Side-chain chemistry at an antibody interface with a nucleotidyl transferase domain

A surface that mixes charged and nonpolar side chains poses a double problem: its charges need partners to replace displaced water, while its hydrophobic groups need cover. Such a site, formed by a loop and a helix, lay on the target, a polymerase nucleotidyl transferase domain-containing protein from Cyanobacteriota. All structures and outcomes here came from prediction, not from an assay.

Target sequence: MQNTPKRECRSTTCCSHGHLSTRQYASTKAMITEKQIHRLCQAIDQQFKPEKIILFGSYAYGSPRADSDVDLLIVIPHKIRNTEMAMAIWRAIQPNFPVDLIVRSPSELVWRYQEYDPLIRTAVDQGTVLYS

Starting antibody Fv: VH: QVQLQQSDAELVKPGASVKISCKASGYTSTDFGIHWVKQKPEQGLEWIGYIDTEDDSIKYNEKFKGKATLTADKSSSTAYMQLNSLTSEDSAVYFCKMFPLDYWGQGTTLTVSS VL: DIVMTQSQKFMSTSLGNRVSVTCKASQNIRRLLAWFQQKPGQSPKTLIYSANYRHSGVPDRFTGSGSGTDFTLTINNVQSEDLAEYFCQQDYSIRLTFGGGTKLEIK

Here is the predicted structure of the unmutated complex.
Amino acid sequence: MQNTPKRECRSTTCCSHGHLSTRQYASTKAMITEKQIHRLCQAIDQQFKPEKIILFGSYAYGSPRADSDVDLLIVIPHKIRNTEMAMAIWRAIQPNFPVDLIVRSPSELVWRYQEYDPLIRTAVDQGTVLYS
Amino acid sequence: QVQLQQSDAELVKPGASVKISCKASGYTSTDFGIHWVKQKPEQGLEWIGYIDTEDDSIKYNEKFKGKATLTADKSSSTAYMQLNSLTSEDSAVYFCKMFPLDYWGQGTTLTVSS
Amino acid sequence: DIVMTQSQKFMSTSLGNRVSVTCKASQNIRRLLAWFQQKPGQSPKTLIYSANYRHSGVPDRFTGSGSGTDFTLTINNVQSEDLAEYFCQQDYSIRLTFGGGTKLEIK
Repeated sequence: MQNTPKRECRSTTCCSHGHLSTRQYASTKAMITEKQIHRLCQAIDQQFKPEKIILFGSYAYGSPRADSDVDLLIVIPHKIRNTEMAMAIWRAIQPNFPVDLIVRSPSELVWRYQEYDPLIRTAVDQGTVLYS
Repeated sequence: QVQLQQSDAELVKPGASVKISCKASGYTSTDFGIHWVKQKPEQGLEWIGYIDTEDDSIKYNEKFKGKATLTADKSSSTAYMQLNSLTSEDSAVYFCKMFPLDYWGQGTTLTVSS
Repeated sequence: DIVMTQSQKFMSTSLGNRVSVTCKASQNIRRLLAWFQQKPGQSPKTLIYSANYRHSGVPDRFTGSGSGTDFTLTINNVQSEDLAEYFCQQDYSIRLTFGGGTKLEIK
């Protein structure tokens, strides 16, 4: 019976997250690859034209596990709730692997950075800008 | 639709305190941010402070520290601003403004009269 | 504080004309600038955010432009309901600051 909607979120064959001790691991679950992340961000960029997409969390500067979500910060002008914008992106793109979409307007990004918001500081200072 | 309803106009004597409310309705999230803004005739708009129930942060304009106290009640979706030690300089219209949804309350007129 | 300056306090125009309201910031605020309208006895209404994005329900005759320190709100085909005061506001900091306002009269 097919119980998994998407197979790629369980493969580690193309994901190199910094270290190679995991490739000798016969039961290693699938890691999300750089190619998968890039394709997702490209789709977001094409439909929504965000000012910036930042990869943060374990896939950017940590050691992701097979059950780790990909964390994306989407910087896009809007005047609705952040969670509503994130849901709109999710519904339109329908990611096929575990991903957390965090949305902030450019203004909120700038002022939260100035005010030392821990999530924003970490994402901006340590994250990887995938699109801008 | 989302609305910000502020408390009624106040006429008070110098030295008193007042607490102005700003209630959000038609809004399904308990997390919101509220700016407070003072408007005097001929003097324009002046930012008082910001309170956010998502991260529990409160920011004040330095000029209003000690004058204004911002609080909020998530269960009733209401933000409050208390103004202390009132003088005629505090007579103004006070607005709340929601963040990130850019809605303004209708304003609360405060008159401090001896 | 980021000082926002609207050099014109008053402007007069006629129905159907085009009018421009200007705003200058004391420092580079990128495109993080909003415009709002306030009619007598009413609460403010946001027209433009992020320099040139129209807020929901705002007629397309309102346009915003500029970046850095110099910003313009343009009202095309002025209508009688445009009688109001117009303010700029920077969104660069959580500590909001506002222009002094420009009152538009319609002859």

Residues were numbered sequentially along each chain. Binder residues are marked heavy-chain or light-chain, and unmarked residues belong to the target. The site comprised the loop from P77 to R81 and a helical stretch from P106 to E115.

Introducing R to I at light-chain position 95, in CDR-L3, was predicted to lower binding sharply. The arginine had made no steady target contact, yet the variant could not be placed reliably, so the contacts offered no explanation. The starting design remained the running best.

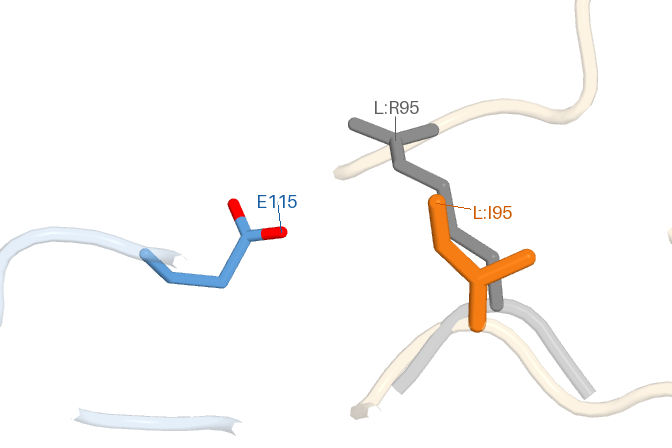
Light-chain R to I at position 95 is overlaid on the earlier pose with E115, with the old side chain gray, the new one orange and target residues blue. Each close-up shows one of several predicted models, with close polar atoms joined by dashes; some don't hold up in repeat predictions, and the text doesn't count them.

The substitutions L to E at heavy-chain position 101, Y to Q at light-chain position 49 and Y to S at light-chain position 92 greatly reduced predicted affinity. The leucine had rested against I80 and R81, framework light-chain Y49 against P77, H78 and K79, and light-chain Y92 against V110. Losing so much nonpolar surface may explain why no dependable pose emerged.

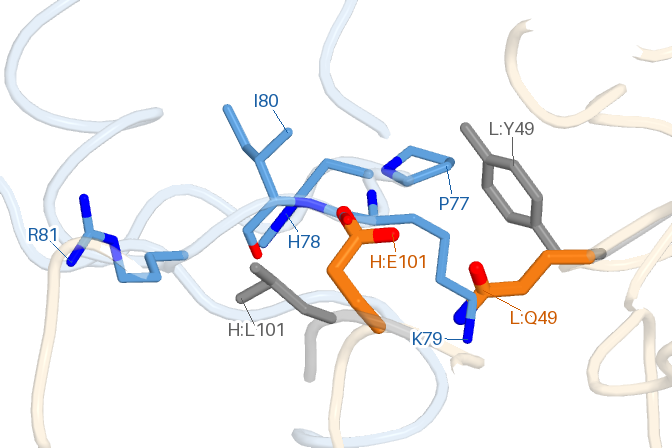
Heavy-chain L to E at position 101 and light-chain Y to Q at position 49 are overlaid on the earlier pose with P77 through R81.

In the next prediction, F to Y at heavy-chain position 99, D to E at light-chain position 91 and S to G at light-chain position 93 made binding stronger. The CDR-H3 tyrosine kept the phenylalanine's packing against E108 and W111 and added a hydrogen bond to W111. The CDR-L3 glutamate retained a backbone hydrogen bond to S107 and, one methylene longer than aspartate, reached K79 to form a salt bridge. Light-chain residue 93 only grazed W111 and Q114, before and after. Credit could not be divided, and all three mutations entered the running best.

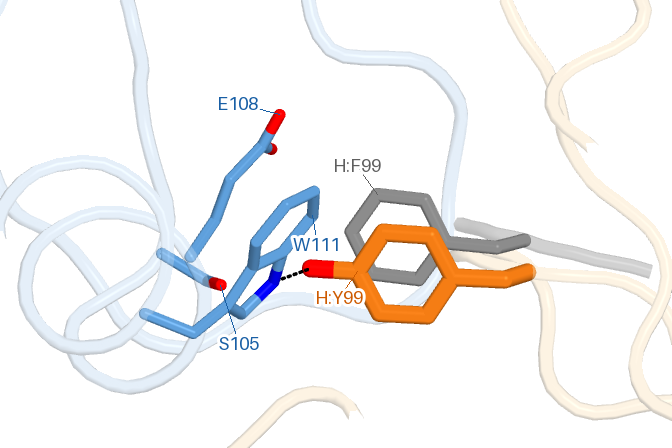
Heavy-chain F to Y at position 99 is shown with S105, E108 and W111.

Combining D to V at heavy-chain position 52, H to Q at light-chain position 55 and G to I at light-chain position 93 was expected to weaken the complex severely. Valine could not replace the CDR-H2 aspartate's salt bridge with R112, and the histidine had lain against K79. With no trustworthy pose, any crowding by the isoleucine remained conjecture.

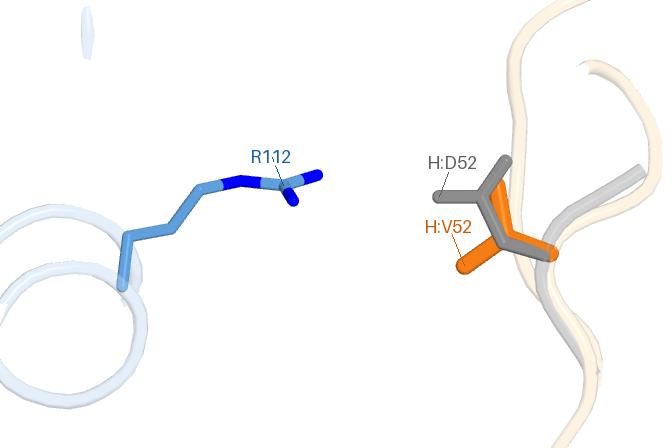
Heavy-chain D to V at position 52 is overlaid on the earlier pose with R112.

With Y to F at heavy-chain position 99, P to E at heavy-chain position 100 and E to D at light-chain position 91, predicted affinity fell far below the running best. The pose became uncertain. The reversions removed the hydroxyl that bonded to W111 and shortened the acid that reached K79, while the proline had only brushed K79 and I80.

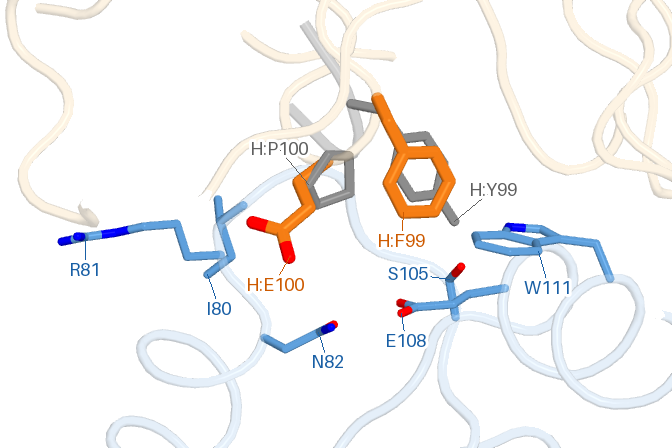
Heavy-chain Y to F at position 99 and P to E at position 100 are shown with I80, R81, E108 and W111.

The binder bearing Y to F at heavy-chain position 27, S to R at light-chain position 50 and E to Y at light-chain position 91 was modelled as engaging the target much less tightly. No reliable pose was found. Heavy-chain Y27 had no steady contact in the running best, so likelier causes were a bulky cation replacing the serine against P77 and the loss of the acid paired with K79.

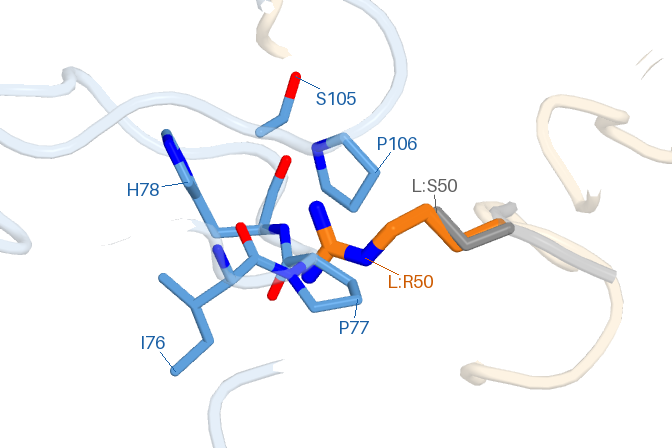
Light-chain S to R at position 50 is overlaid on the earlier pose with P77, H78 and P106.

Introducing S to D at heavy-chain position 29, D to N at heavy-chain position 102 and E to N at light-chain position 91 lowered predicted binding steeply. The serine had touched R81, and both original acids had formed salt bridges with K79. Neutral amides could not balance that lysine's charge, a plausible reason why the variant lacked a settled pose.

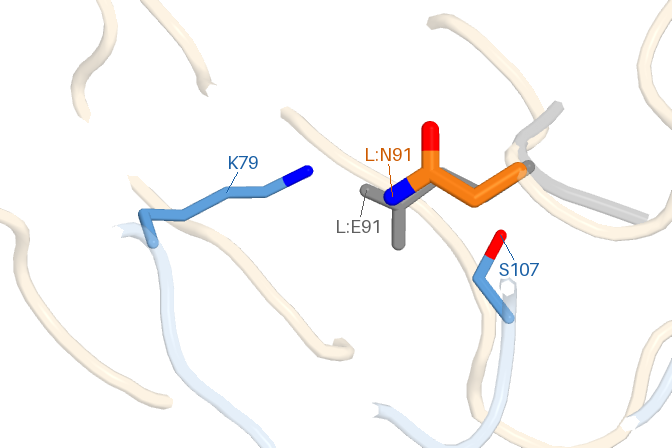
Light-chain E to N at position 91 is overlaid on the earlier pose with K79 and S107.

The substitutions P to Y at heavy-chain position 100, D to H at heavy-chain position 102 and Y to V at light-chain position 49 greatly reduced computed affinity. All three positions bordered K79. The variant, whose placement was doubtful, gave up an acid paired with that lysine and a ring covering P77 through K79, and added bulk in place of proline.

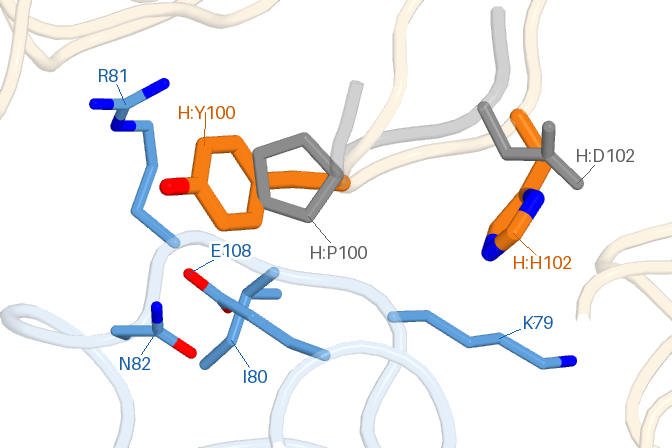
Heavy-chain P to Y at position 100 and D to H at position 102 are shown with K79, I80, R81 and E108.

By prediction, D to E at heavy-chain position 55, L to V at light-chain position 33 and Y to F at light-chain position 92 made binding stronger. The aspartate had no steady contact in the running best, whereas the longer glutamate formed a salt bridge with R112, albeit near the like-charged D117. The phenylalanine still covered V110, and a backbone hydrogen bond to Q114, seen in the starting design, returned. Light-chain residue 33 made no steady contact in either form, while heavy-chain K59 gained packing against E115. All three mutations were carried forward, their separate effects unresolved.

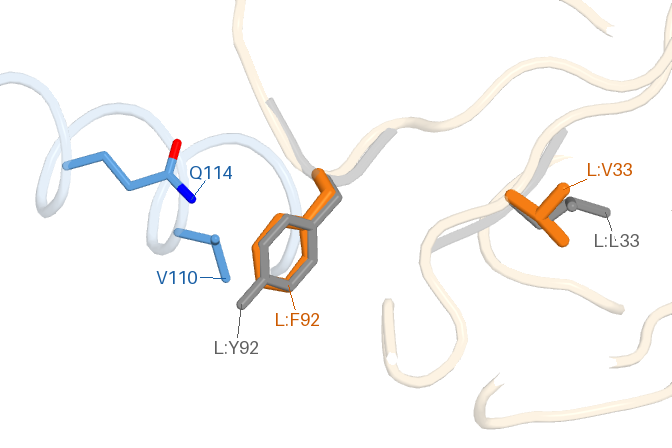
Light-chain Y to F at position 92 and L to V at position 33 are shown with V110 and Q114.

Together, E to D at heavy-chain position 55, E to D at light-chain position 91 and F to Y at light-chain position 92 were expected to weaken the complex markedly. The shorter acids lost their salt bridges with R112 and K79, suggesting that charge needed sufficient reach. The bond to Q114 and the packing of heavy-chain K59 also disappeared, although heavy-chain Y99 gained contact with E108.

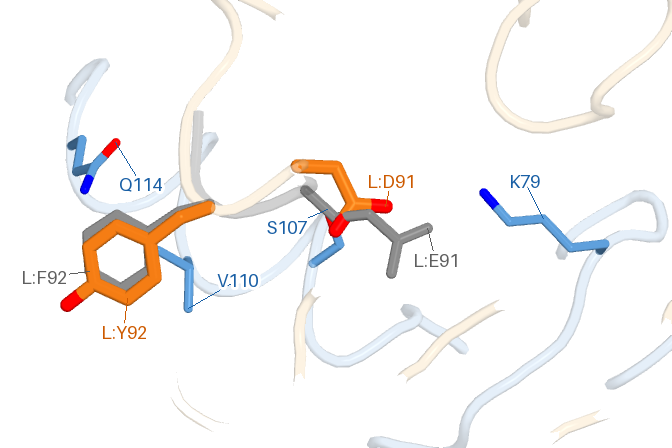
Light-chain F to Y at position 92 and E to D at position 91 are shown with K79, S107, V110 and Q114.

For Y to F at heavy-chain position 99, Y to R at light-chain position 53 and E to D at light-chain position 91, predicted affinity was much diminished versus the running best. No credible pose remained. The variant removed the hydroxyl bonded to W111, the aromatic ring against P77 and the reach toward K79, and any of these could have mattered.

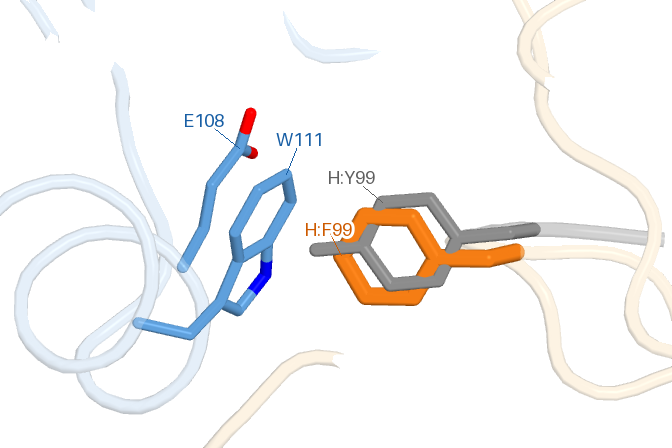
Heavy-chain Y to F at position 99 is overlaid on the earlier pose with E108 and W111.

The binder bearing only L to N at heavy-chain position 101 was predicted to engage the target more tightly than the running best. The leucine had leaned on I80, whereas the asparagine's backbone hydrogen-bonded to the backbone of K79. A smaller polar side chain may have let the two loops approach more closely. Heavy-chain E55 also no longer lay close to D117. This variant became the running best.

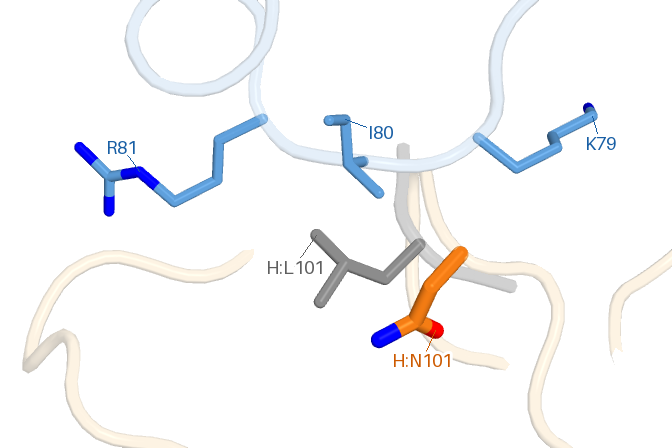
Heavy-chain L to N at position 101 is shown with K79, I80 and R81.

Introducing E to K at light-chain position 91 alone lowered predicted binding drastically. The glutamate had paired with K79 and bonded to S107 through its backbone, and the lysine variant had no dependable pose. Repulsion from K79 was the natural inference, consistent with the poorer showing of every variant that replaced this glutamate.

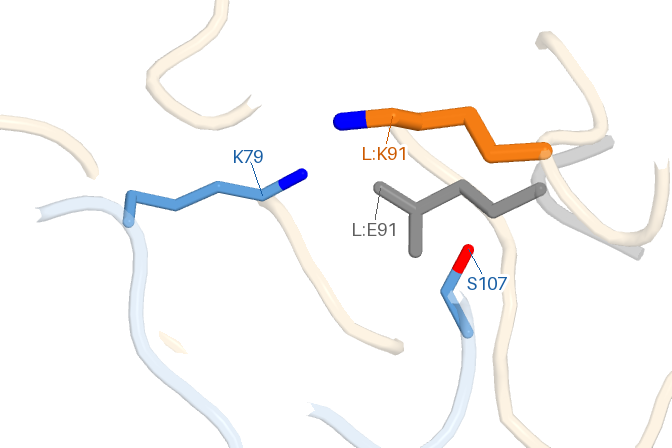
Light-chain E to K at position 91 is overlaid on the earlier pose with K79 and S107.

The substitutions D to N at heavy-chain position 31, Y to L at light-chain position 53 and I to F at light-chain position 94 strongly reduced modelled affinity. The aspartate had scarcely met R81, but the tyrosine had rested on P77 and the isoleucine on W111. Both of their replacements were hydrophobic, so shape may have mattered, although the uncertain pose left this open.

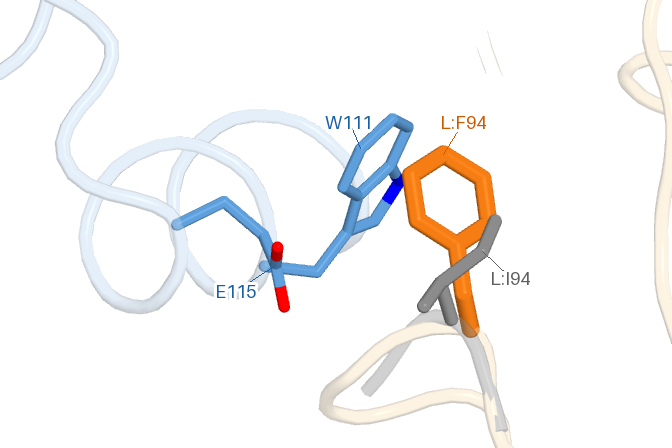
Light-chain I to F at position 94 is overlaid on the earlier pose with W111 and E115.

In the prediction, G in place of N at heavy-chain position 101 made binding weaker. The backbone hydrogen bond with K79 survived and heavy-chain Y99 gained packing against E108, so the contacts did not explain the decline. Glycine may have left CDR-H3 too flexible, and the asparagine was retained.

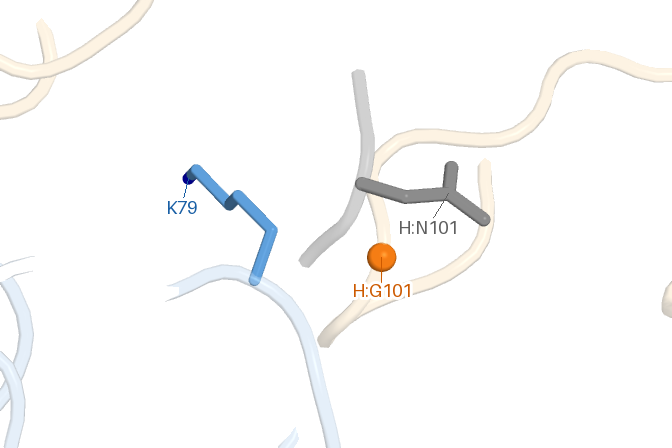
Heavy-chain N to G at position 101 is shown with K79.

On its own, P to E at heavy-chain position 100 was expected to weaken the complex greatly. Both residues only skimmed K79, I80 and R81, but the pose shifted. Proline's constrained backbone probably helped position its CDR-H3 neighbours, something that an acid near these basic residues could not do.

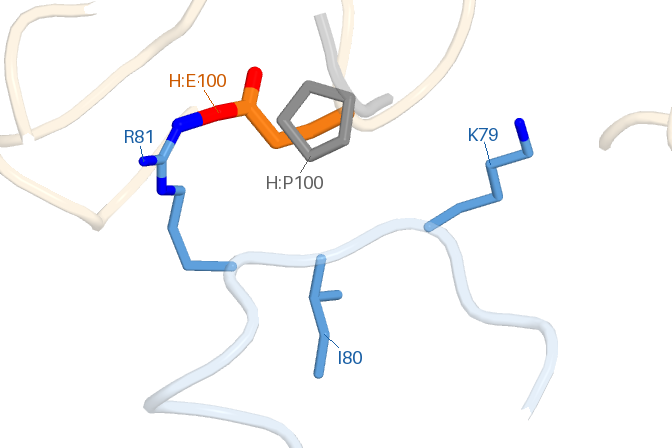
Heavy-chain P to E at position 100 is shown with K79, I80 and R81.

The overall best design was therefore the variant that introduced heavy-chain N101. It also carried heavy-chain E55 and Y99 and light-chain V33, E91, F92 and G93. Its interface was modelled with confidence, and its predicted binding was far stronger than that of the starting design.

Final sequence: VH: QVQLQQSDAELVKPGASVKISCKASGYTSTDFGIHWVKQKPEQGLEWIGYIDTEEDSIKYNEKFKGKATLTADKSSSTAYMQLNSLTSEDSAVYFCKMYPNDYWGQGTTLTVSS VL: DIVMTQSQKFMSTSLGNRVSVTCKASQNIRRLVAWFQQKPGQSPKTLIYSANYRHSGVPDRFTGSGSGTDFTLTINNVQSEDLAEYFCQQEFGIRLTFGGGTKLEIK

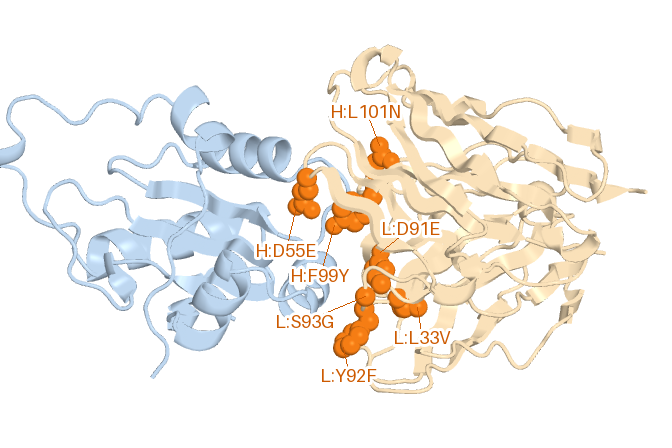
The final complex is shown with the target pale blue, the binder pale orange and side chains differing from the start as orange spheres.

The predictions favored a binder that surrounded K79, with acids at light-chain 91 and heavy-chain 102 and asparagine at heavy-chain 101 pairing through its backbone. Along the helix, they favored glutamate at heavy-chain 55 for R112, lysine at heavy-chain 59 for E115, tyrosine at heavy-chain 99 for E108 and W111, phenylalanine at light-chain 92 for V110 and isoleucine at light-chain 94 for W111. Light-chain Y49, S50 and Y53 covered P77, and heavy-chain Y27 and S29 met R81. Many of these preferences rested on grouped mutations or on contacts alone. Single mutations argued most directly against lysine at light-chain 91, leucine or glycine at heavy-chain 101, and replacing heavy-chain P100 with glutamate or light-chain R95 with isoleucine, even though those last two residues made little or no target contact.